# Shaping a minibinder against a DUF86 protein

The target is a DUF86 domain-containing protein from the Parcubacteria group, possibly one domain of a longer chain.

Target sequence: MKRSNEVYIEDVLESIGLIRKYAANVTGAGFIGDPELQDAIMRRLEIIGETVKHVPEKIRNEFPKIPWREISSMRDMLTHEYFGIDEKRVWKTTREDIPDLERKMKKVLKFIRG

The site combines the target's Asn25–Thr27 loop with neighboring helices bearing Arg20, Arg95, Pro99, Arg103 and Lys107. The binder has 67 residues and faces it with two helices and their connecting loop.

Starting binder: MKFSRKELKIILKILEIGLKNLNKADELVGKLAKDGKDPKYIRASKFLQEQADIVRDAIDDVEEALQ

Computed backbone of the complex, before any changes:
């Protein structure tokens, strides 16, 4: 159980690392003009959302500042009902929310390993 | 010399405003980079991201001190 939870958090951090790597040398204009990059980042955000669903409520309750529900519904939050990916919102999430989530997930991992 | 709890709250607010402004500046750089390929704007955006990470570290430190 403790080892399985550690793997879930490590998988989230791996996907975060890939998102940050994909976006490292990109401006917002570059992102908007790059459908492959948009799909790659959206795919990683979806994986994060699915993986977080496996984190037990016991652990989630120790970190109430992490928006667990919003993370797990990331696909619904980042898509338009009519035409798929909300590129502006995905980019904002990538630039503003993902770095904060990384720091918080590192704290969760440290707590599990502790 | 250490900061009081009141001073730490003020510092935290200033850091949070700074982070918001760094993110806004990166958004503006993205708008100015018309084709998204100009290395000058890519370097500027990367610099702003690096500064934002430093500010995020400082916010974490101040929040820990306020606990």
């Amino acid at each position: 159980m403790k080892r399985s939870n550690e793997v879930y958090i490590e998988d989230v951090l791996e996907s975060i690392g890939l998102i940050r790597k994909y976006a490292a040398n990109v401006t917002g204009a570059g992102f908007i003009g790059d459908p492959e990059l948009q799909d790659a980042i959206m795919r990683r955000l979806e994986i994060i959302g699915e993986t977080v669903k496996h984190v037990p409520e016991k652990i989630r309750n120790e970190f109430p500042k992490i928006p667990w529900r919003e993370i797990s519904s990331m696909r619904d939050m980042l898509t338009h009902e009519y035409f798929g990916i909300d590129e502006k919102r995905v980019w904002k999430t990538t630039r503003e929310d993902i770095p904060d989530l990384e720091r918080k997930m590192k704290k969760v991992l440290k707590f599990i390993r502790g | 010399m250490k900061f009081s709890r009141k001073e730490l709250k003020i510092i935290l607010k200033i850091l949070e405003i700074g982070l918001k402004n760094l993110n806004k500046a990166d958004e503006l750089v993205g708008k100015l980079a018309k084709d998204g390929k100009d290395p000058k704007y890519i370097r500027a955006s990367k610099f702003l991201q690096e500064q934002a990470d430093i500010v995020r570290d400082a916010i974490d430190d101040v929040e820990e001190a306020l606990q």

Nothing here is measured: every structure and outcome is a computed prediction. Each variant is compared with the template, the best design so far. Residues belong to the binder unless marked as the target's.

## Beside the target's Asn25 loop

Is Ser45Val + Lys46Thr expected to outperform the starting binder? In helix 2, Ser45 hydrogen-bonds to target Arg95, while Lys46 grazes target Ala24 and Asn25.

Prediction: Yes, by a wide margin, and it becomes the template. Val45 packs against target Thr27, Thr46 hydrogen-bonds to target Asn25, and Gly30 gains a backbone hydrogen bond with target Ala29. The compact, branched pair probably fits this loop more closely.

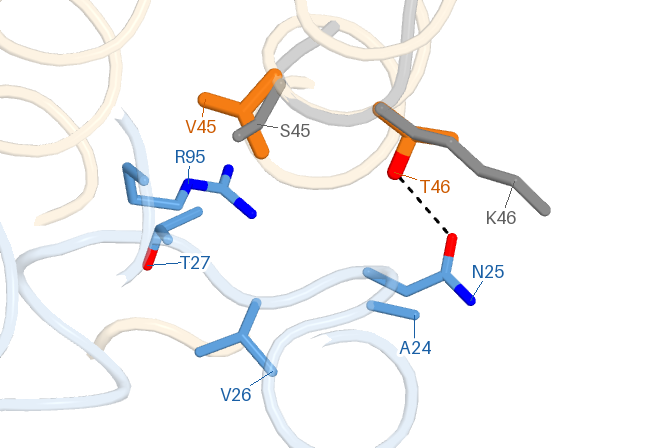
Ser45Val + Lys46Thr near target Asn25, Thr27 and Arg95, with old side chains gray, new ones orange and target residues blue. The close-ups each come from a single predicted structure, whose polar contacts are dashed; the text follows the consensus of the predictions, so the two can differ.

## Facing the target's arginines

Is the binder predicted to be worse after Asn23Leu + Ile42Leu + Asp53Leu + Arg56Lys? Asn23 rests against target Glu96, Ile42 against target Asn25, and Asp53 forms a salt bridge with target Arg20. Arg56 hydrogen-bonds to the target's Arg95 backbone and lies across its Pro99 and Arg103.

Prediction: Yes, much worse, with no reliable bound pose. Leucine cannot keep the salt bridge, though any of the mutations could contribute.

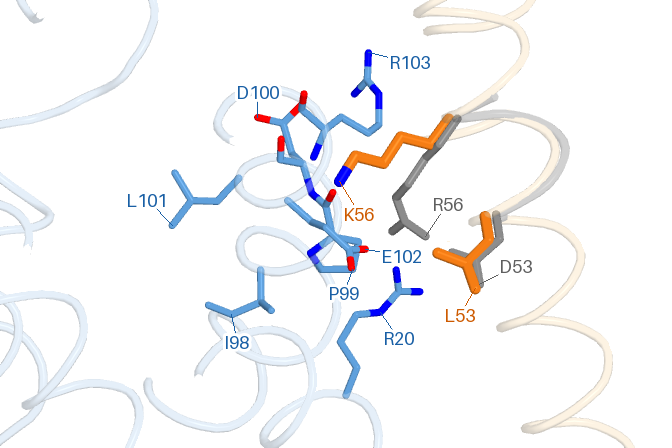
Arg56Lys and Asp53Leu laid onto the template's pose near target Arg20, Pro99 and Arg103.

Claim: Asn23Asp + Gly30Asn + Gly36Ile + Arg56Ser makes a better binder. Agree or disagree? Asn23 and Arg56 sit as before, Gly30 in helix 1 bonds to target Ala29, and Gly36 in the loop skims target Thr27, Ala29 and Gly30.

Prediction: Disagree; it binds far worse and has no dependable pose. Serine lacks arginine's reach, and Asp23 may repel target Glu96.

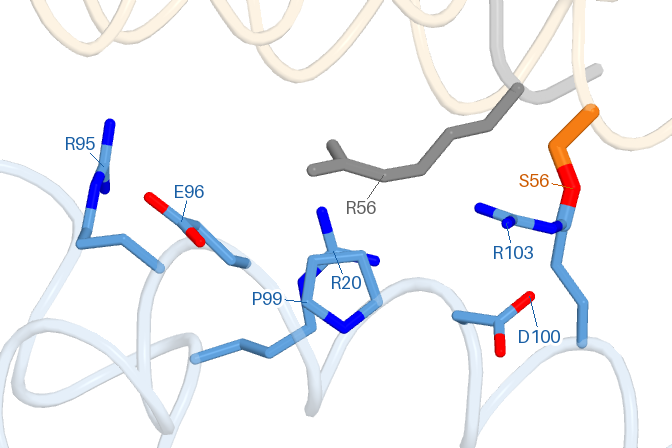
Arg56Ser near target Arg95, Pro99 and Arg103.

Is binding expected to improve with Gln49Asn + Arg56Lys? Gln49 in helix 2 leans on target Arg95, whose backbone Arg56 bonds to.

Prediction: No, it is much worse, and the pose is uncertain. Both mutations look conservative, but asparagine is shorter and lysine lacks arginine's flat, hydrogen-bonding guanidinium group.

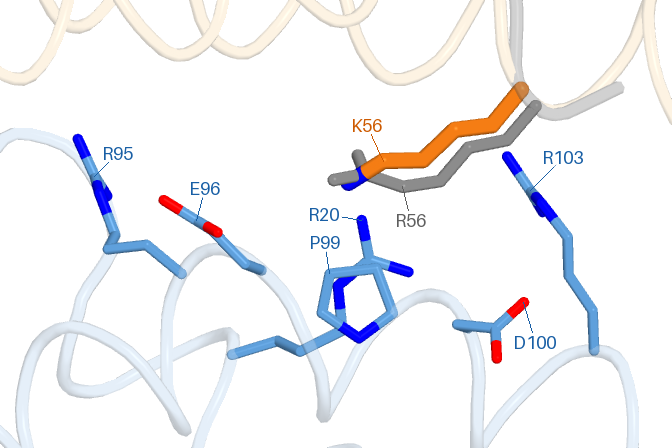
Arg56Lys near target Arg95, Pro99 and Arg103.

Does Arg56Asn + Glu63Tyr improve predicted binding, or is it a liability? Arg56 spans target Arg95, Pro99 and Arg103; Glu63, late in helix 2, pairs with target Arg103 and Lys107.

Prediction: It is a large liability. Asn56 only hydrogen-bonds to target Arg103, and Tyr63 merely brushes target Lys107. Lost packing and salt bridges probably outweigh a new bond from Gln49 to the target's Val26 backbone.

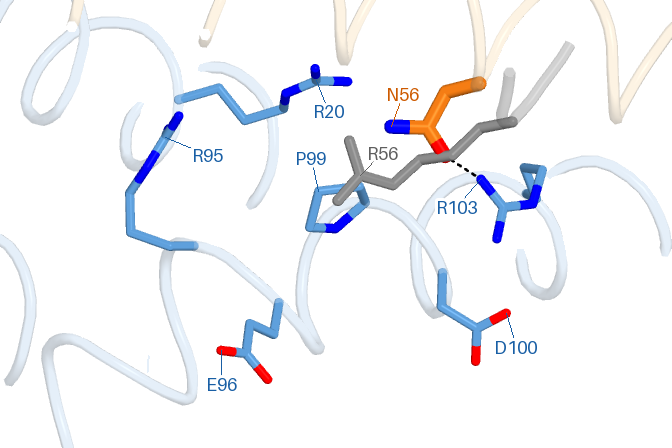
Arg56Asn near target Arg95, Pro99 and Arg103.

Is Asp26Ser + Asp53Glu expected to outperform the template? Asp26 in helix 1 forms a salt bridge with target Arg95, and Asp53 with target Arg20.

Prediction: No, it underperforms badly, without a trustworthy pose. One charge is removed and another displaced, and either could matter.

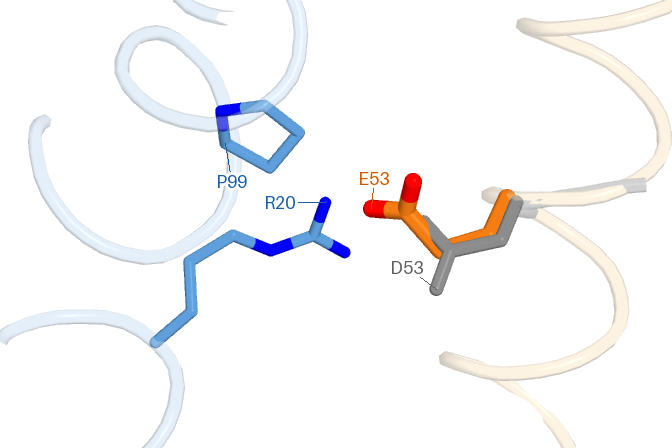
Asp53Glu laid onto the template's pose near target Arg20 and Pro99.

Is the binder predicted to be worse after Asp26Glu + Asp53Leu? The same salt bridges, to target Arg95 and Arg20, are involved.

Prediction: Yes, far worse, again with no settled pose. Across these two variants, keeping just one of the acids, lengthened, is not enough.

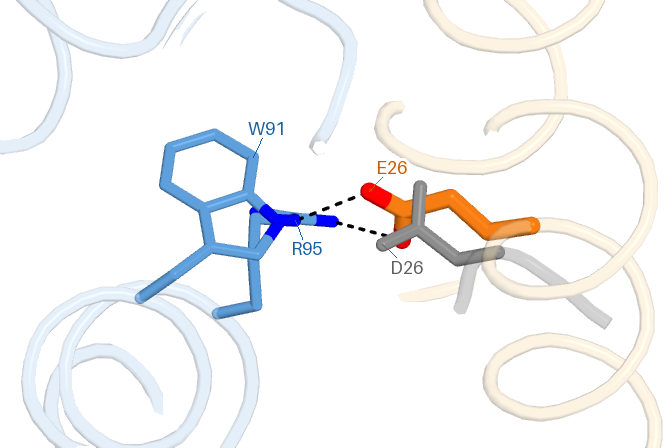
Asp26Glu near target Trp91 and Arg95.

Claim: Glu16Lys + Gln49Met makes a better binder. Agree or disagree? Glu16 in helix 1 has no lasting target contact, and Gln49 packs against target Arg95.

Prediction: Agree, it binds better and becomes the template. Met49 keeps that packing, and Asp53 gains a salt bridge and backbone hydrogen bond with target Arg103. Methionine may suit arginine's hydrocarbon stem, although Lys16, still out of contact, could help indirectly.

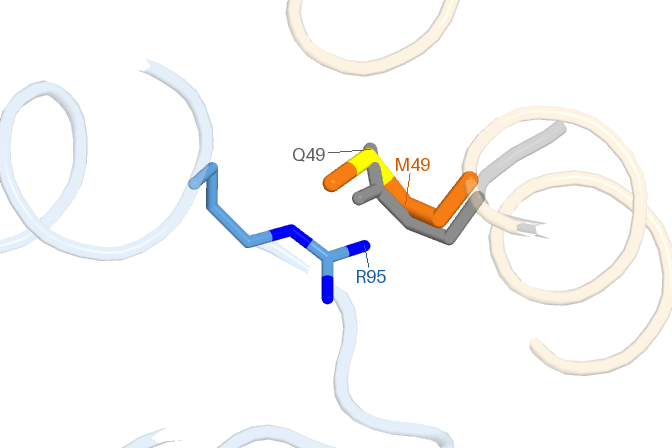
Gln49Met beside target Arg95.

## From target Gly28 to Lys107

Is binding expected to improve with Gly30Asp + Glu64Asp? Gly30 bonds to the target's Ala29 backbone, while Glu64, near the end of helix 2, makes no steady contact.

Prediction: No, it is about the same, so the template stays. Asp30 hydrogen-bonds to the target's Gly28 backbone, and salt bridges join Asp64 to target Lys107 and Glu27 to target Lys92. These contacts do not explain the unchanged outcome.

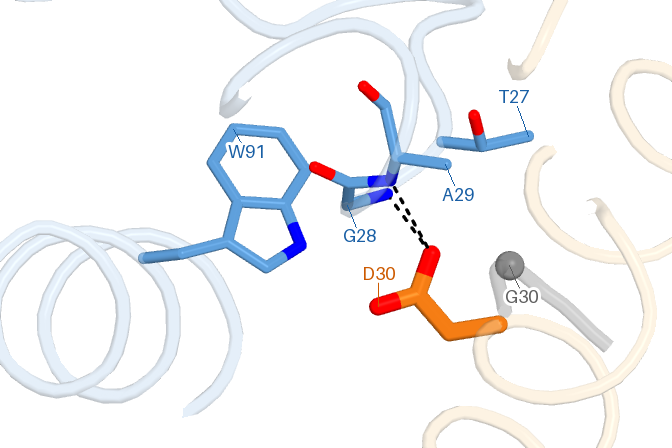
Gly30Asp near target Thr27, Gly28, Ala29 and Trp91.

Does Gly30Ile + Arg56Gln improve predicted binding, or is it a liability? Gly30 adjoins target Ala29, and Arg56 spans target Arg95, Pro99 and Arg103.

Prediction: It is a severe liability, leaving no credible pose. Isoleucine cannot offer the side-chain hydrogen bond that aspartate does, and glutamine has less reach than arginine.

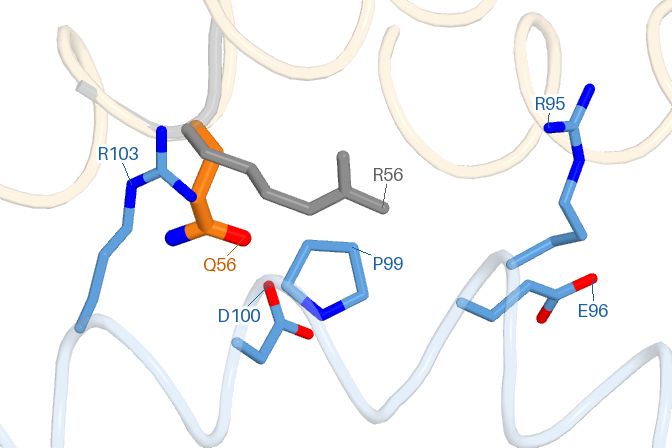
Arg56Gln laid onto the template's pose near target Arg95, Pro99 and Arg103.

Is Val45Thr + Arg56Val expected to outperform the template? Val45 sits against target Thr27, and Arg56 bonds to the target's Arg95 backbone.

Prediction: No, it falls far short. Thr45 keeps its packing and hydrogen-bonds to target Arg95. Val56 touches target Asp100 and Arg103 but loses the backbone bond and target Pro99, while Asp53 loses its bridge to target Arg103. Those losses are the likelier cause.

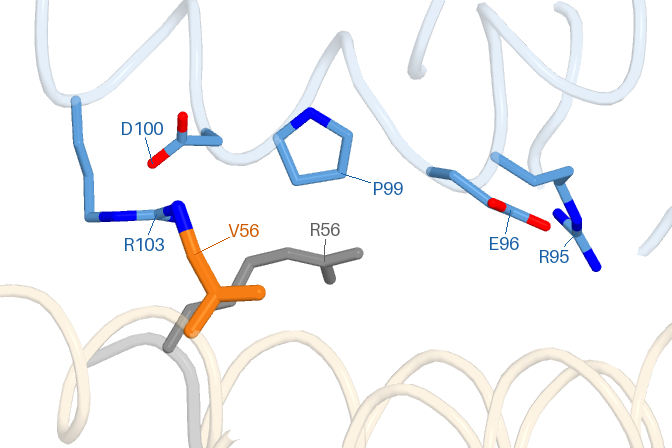
Arg56Val near target Pro99, Asp100 and Arg103.

Is the binder predicted to be worse after Ala33Pro + Val45Thr + Asp53Tyr + Arg56Gly? Ala33 in the loop and Val45 both touch target Thr27, Asp53 bridges target Arg20 and Arg103, and Arg56 covers target Pro99.

Prediction: Yes, much worse. Tyr53 packs against target Arg20, Pro99 and Arg103 without salt bridges, and the other new residues hardly reach the target. Aromatic bulk apparently cannot offset so many losses.

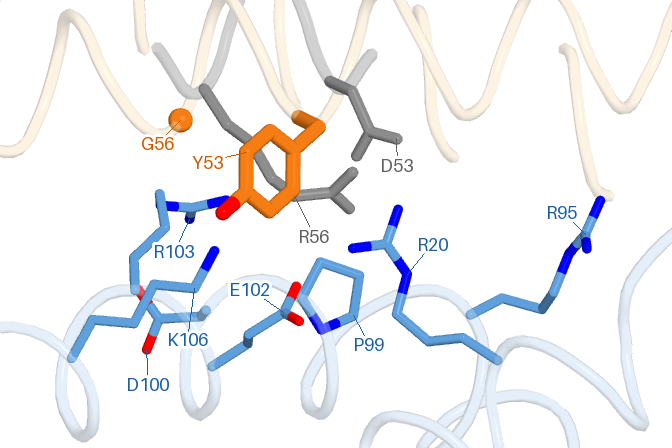
Asp53Tyr and Arg56Gly near target Arg20, Pro99 and Arg103.

Claim: Gly30Lys + Val45Ile makes a better binder. Agree or disagree? Gly30 meets target Ala29, and Val45 meets target Thr27.

Prediction: Disagree; it binds far worse, with no reliable pose. Larger side chains may crowd this corner, and lysine brings positive charge near target Arg95.

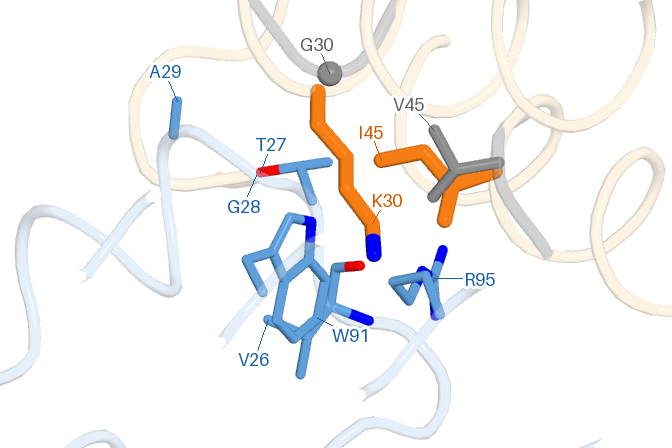
Gly30Lys + Val45Ile laid onto the template's pose near target Thr27, Ala29 and Arg95.

Is binding expected to improve with Gly30Asp + Asp35Asn + Asp60Ser + Glu64Asp? Gly30 bonds to target Ala29, and Asp60 in helix 2 pairs with target Arg103 and Lys107. Asp35 in the loop and Glu64 lack steady contacts.

Prediction: Yes, it is better and becomes the template. Asp30 hydrogen-bonds to target Gly28 and Trp91, and Gly36 to target Thr27. Ser60 hydrogen-bonds to target Lys107, Asp64 pairs with that lysine, and Asn35 stays out of contact. Since Gly30Asp + Glu64Asp alone is neutral, the gain seems to need Asp35Asn, Asp60Ser or both, perhaps to offset added negative charge.

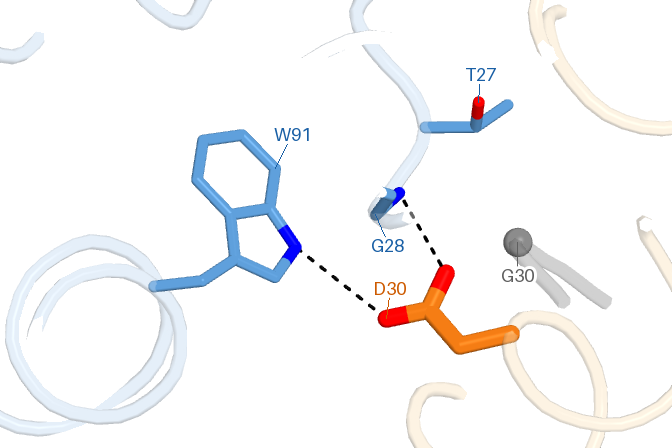
Gly30Asp near target Thr27, Gly28 and Trp91.

## Along both binder helices

Does Thr46Lys + Asp53Glu improve predicted binding, or is it a liability? Thr46 hydrogen-bonds to target Asn25, and Asp53 bridges target Arg20 and Arg103.

Prediction: It is a major liability. Lys46 only grazes target Asn25. Glu53 keeps both bridges but approaches target Glu102, and Arg56 loses its salt bridge to target Asp100. The missing hydrogen bond and new repulsion may both count.

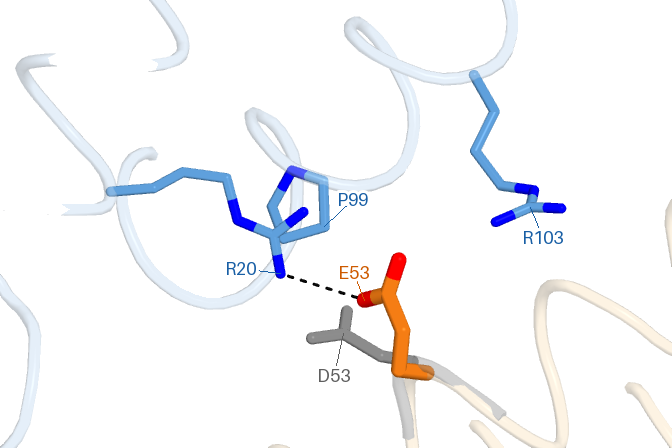
Asp53Glu near target Arg20, Pro99 and Arg103.

Is Gly36Tyr + Thr46Asp expected to outperform the template? Gly36 makes a backbone hydrogen bond with target Thr27, and Thr46 bonds to target Asn25.

Prediction: No, it underperforms. Asp46 engages target Asn25 more extensively, but Tyr36 has no steady contact. The binder's loop may need glycine's flexibility.

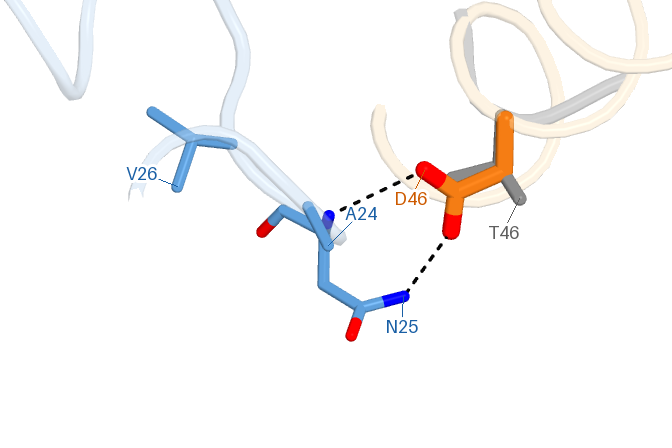
Thr46Asp beside target Ala24, Asn25 and Val26.

Is the binder predicted to be worse after Arg56Gln + Asp57Pro? Arg56 pairs with target Asp100 and lies across target Pro99 and Arg103; Asp57 pairs with target Arg103.

Prediction: Yes, far worse, with no dependable pose. Both charges disappear, and proline probably distorts helix 2.

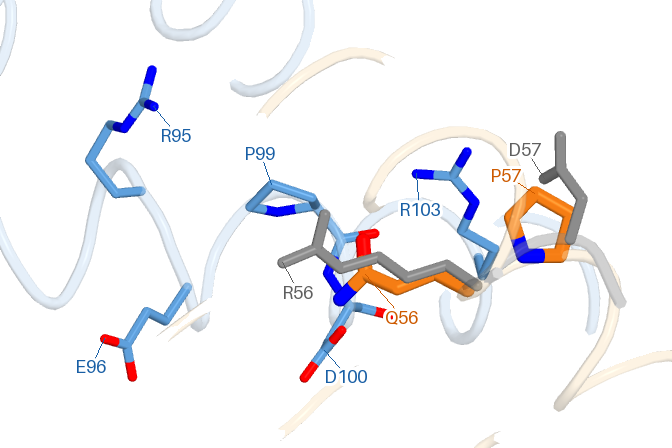
Arg56Gln + Asp57Pro laid onto the template's pose near target Pro99, Asp100 and Arg103.

Claim: Asp26Ser + Asp64Glu makes a better binder. Agree or disagree? Asp26 pairs with target Arg95, and Asp64 with target Lys107.

Prediction: Disagree; it binds worse. Ser26 still touches target Arg95, and Asp30 takes over the salt bridge, but Glu64 loses contact and Met49 slips off target Pro99. The rearrangement seems to compensate only partly.

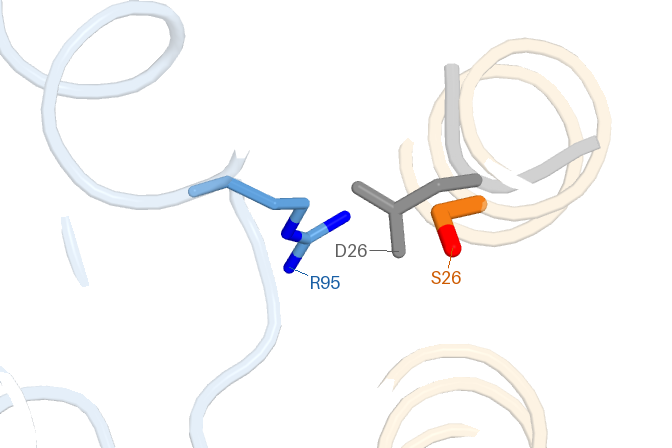
Asp26Ser beside target Arg95.

Is binding expected to improve with Leu19Tyr + Ile42Val + Met49Lys + Glu63Arg? Leu19 skims target Asp100, Ile42 touches target Asn25, Met49 packs against target Arg95 and Pro99, and Glu63 pairs with target Lys107.

Prediction: No, it is much worse, and the pose is uncertain. Lys49 and Arg63 would face positive target residues, so repulsion is plausible.

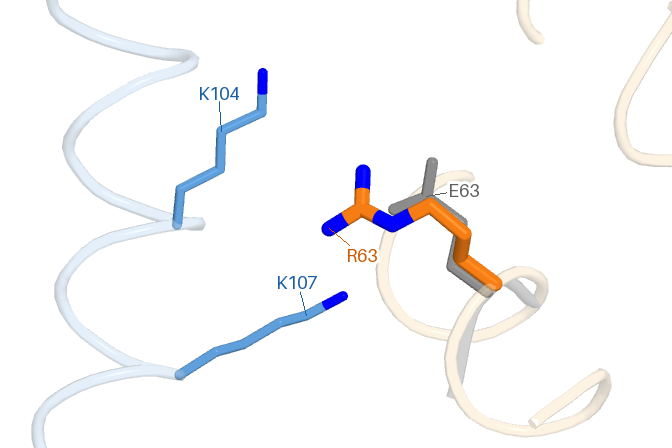
Glu63Arg laid onto the template's pose near target Lys104 and Lys107.

## The whole interface

The best design carries Glu16Lys + Gly30Asp + Asp35Asn + Ser45Val + Lys46Thr + Gln49Met + Asp60Ser + Glu64Asp. It is predicted to bind far better than the starting binder, with a confidently modelled interface.

Final binder: MKFSRKELKIILKILKIGLKNLNKADELVDKLAKNGKDPKYIRAVTFLMEQADIVRDAISDVEDALQ

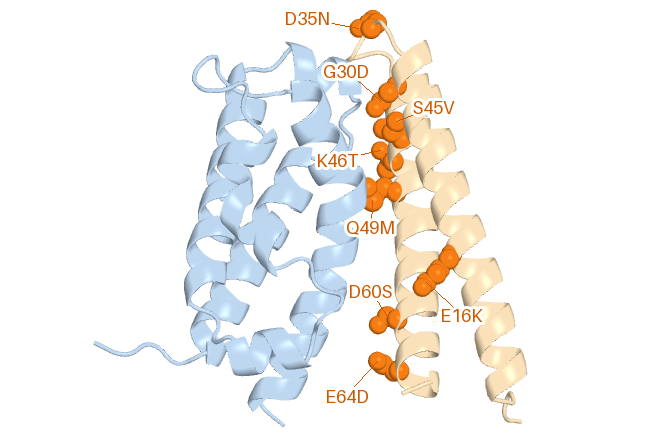
The final complex, with the target pale blue, the binder pale orange and side chains that differ from the start as orange spheres.

The predictions favor acids facing the target's positive residues: Asp26 for Arg95, Glu27 for Lys92, Asp53 for Arg20 and Arg103, Asp57 for Arg103, and Glu63 and Asp64 for Lys107, helped by neutral Ser60. Among these, Arg56 supplies a long side chain that covers target Pro99 and pairs with target Asp100, while Met49 adds nonpolar packing. Beside the target's loop, they favor compact Val45, hydrogen-bonding Thr46 and Asp30, and flexible Gly36.

They disfavor replacing Arg56 or Asp53, even conservatively, as well as bulk at positions 30 and 36, proline within helix 2, and new positive charges facing target Arg95 or Lys107. Because every variant combines mutations, these single-position preferences remain inferences.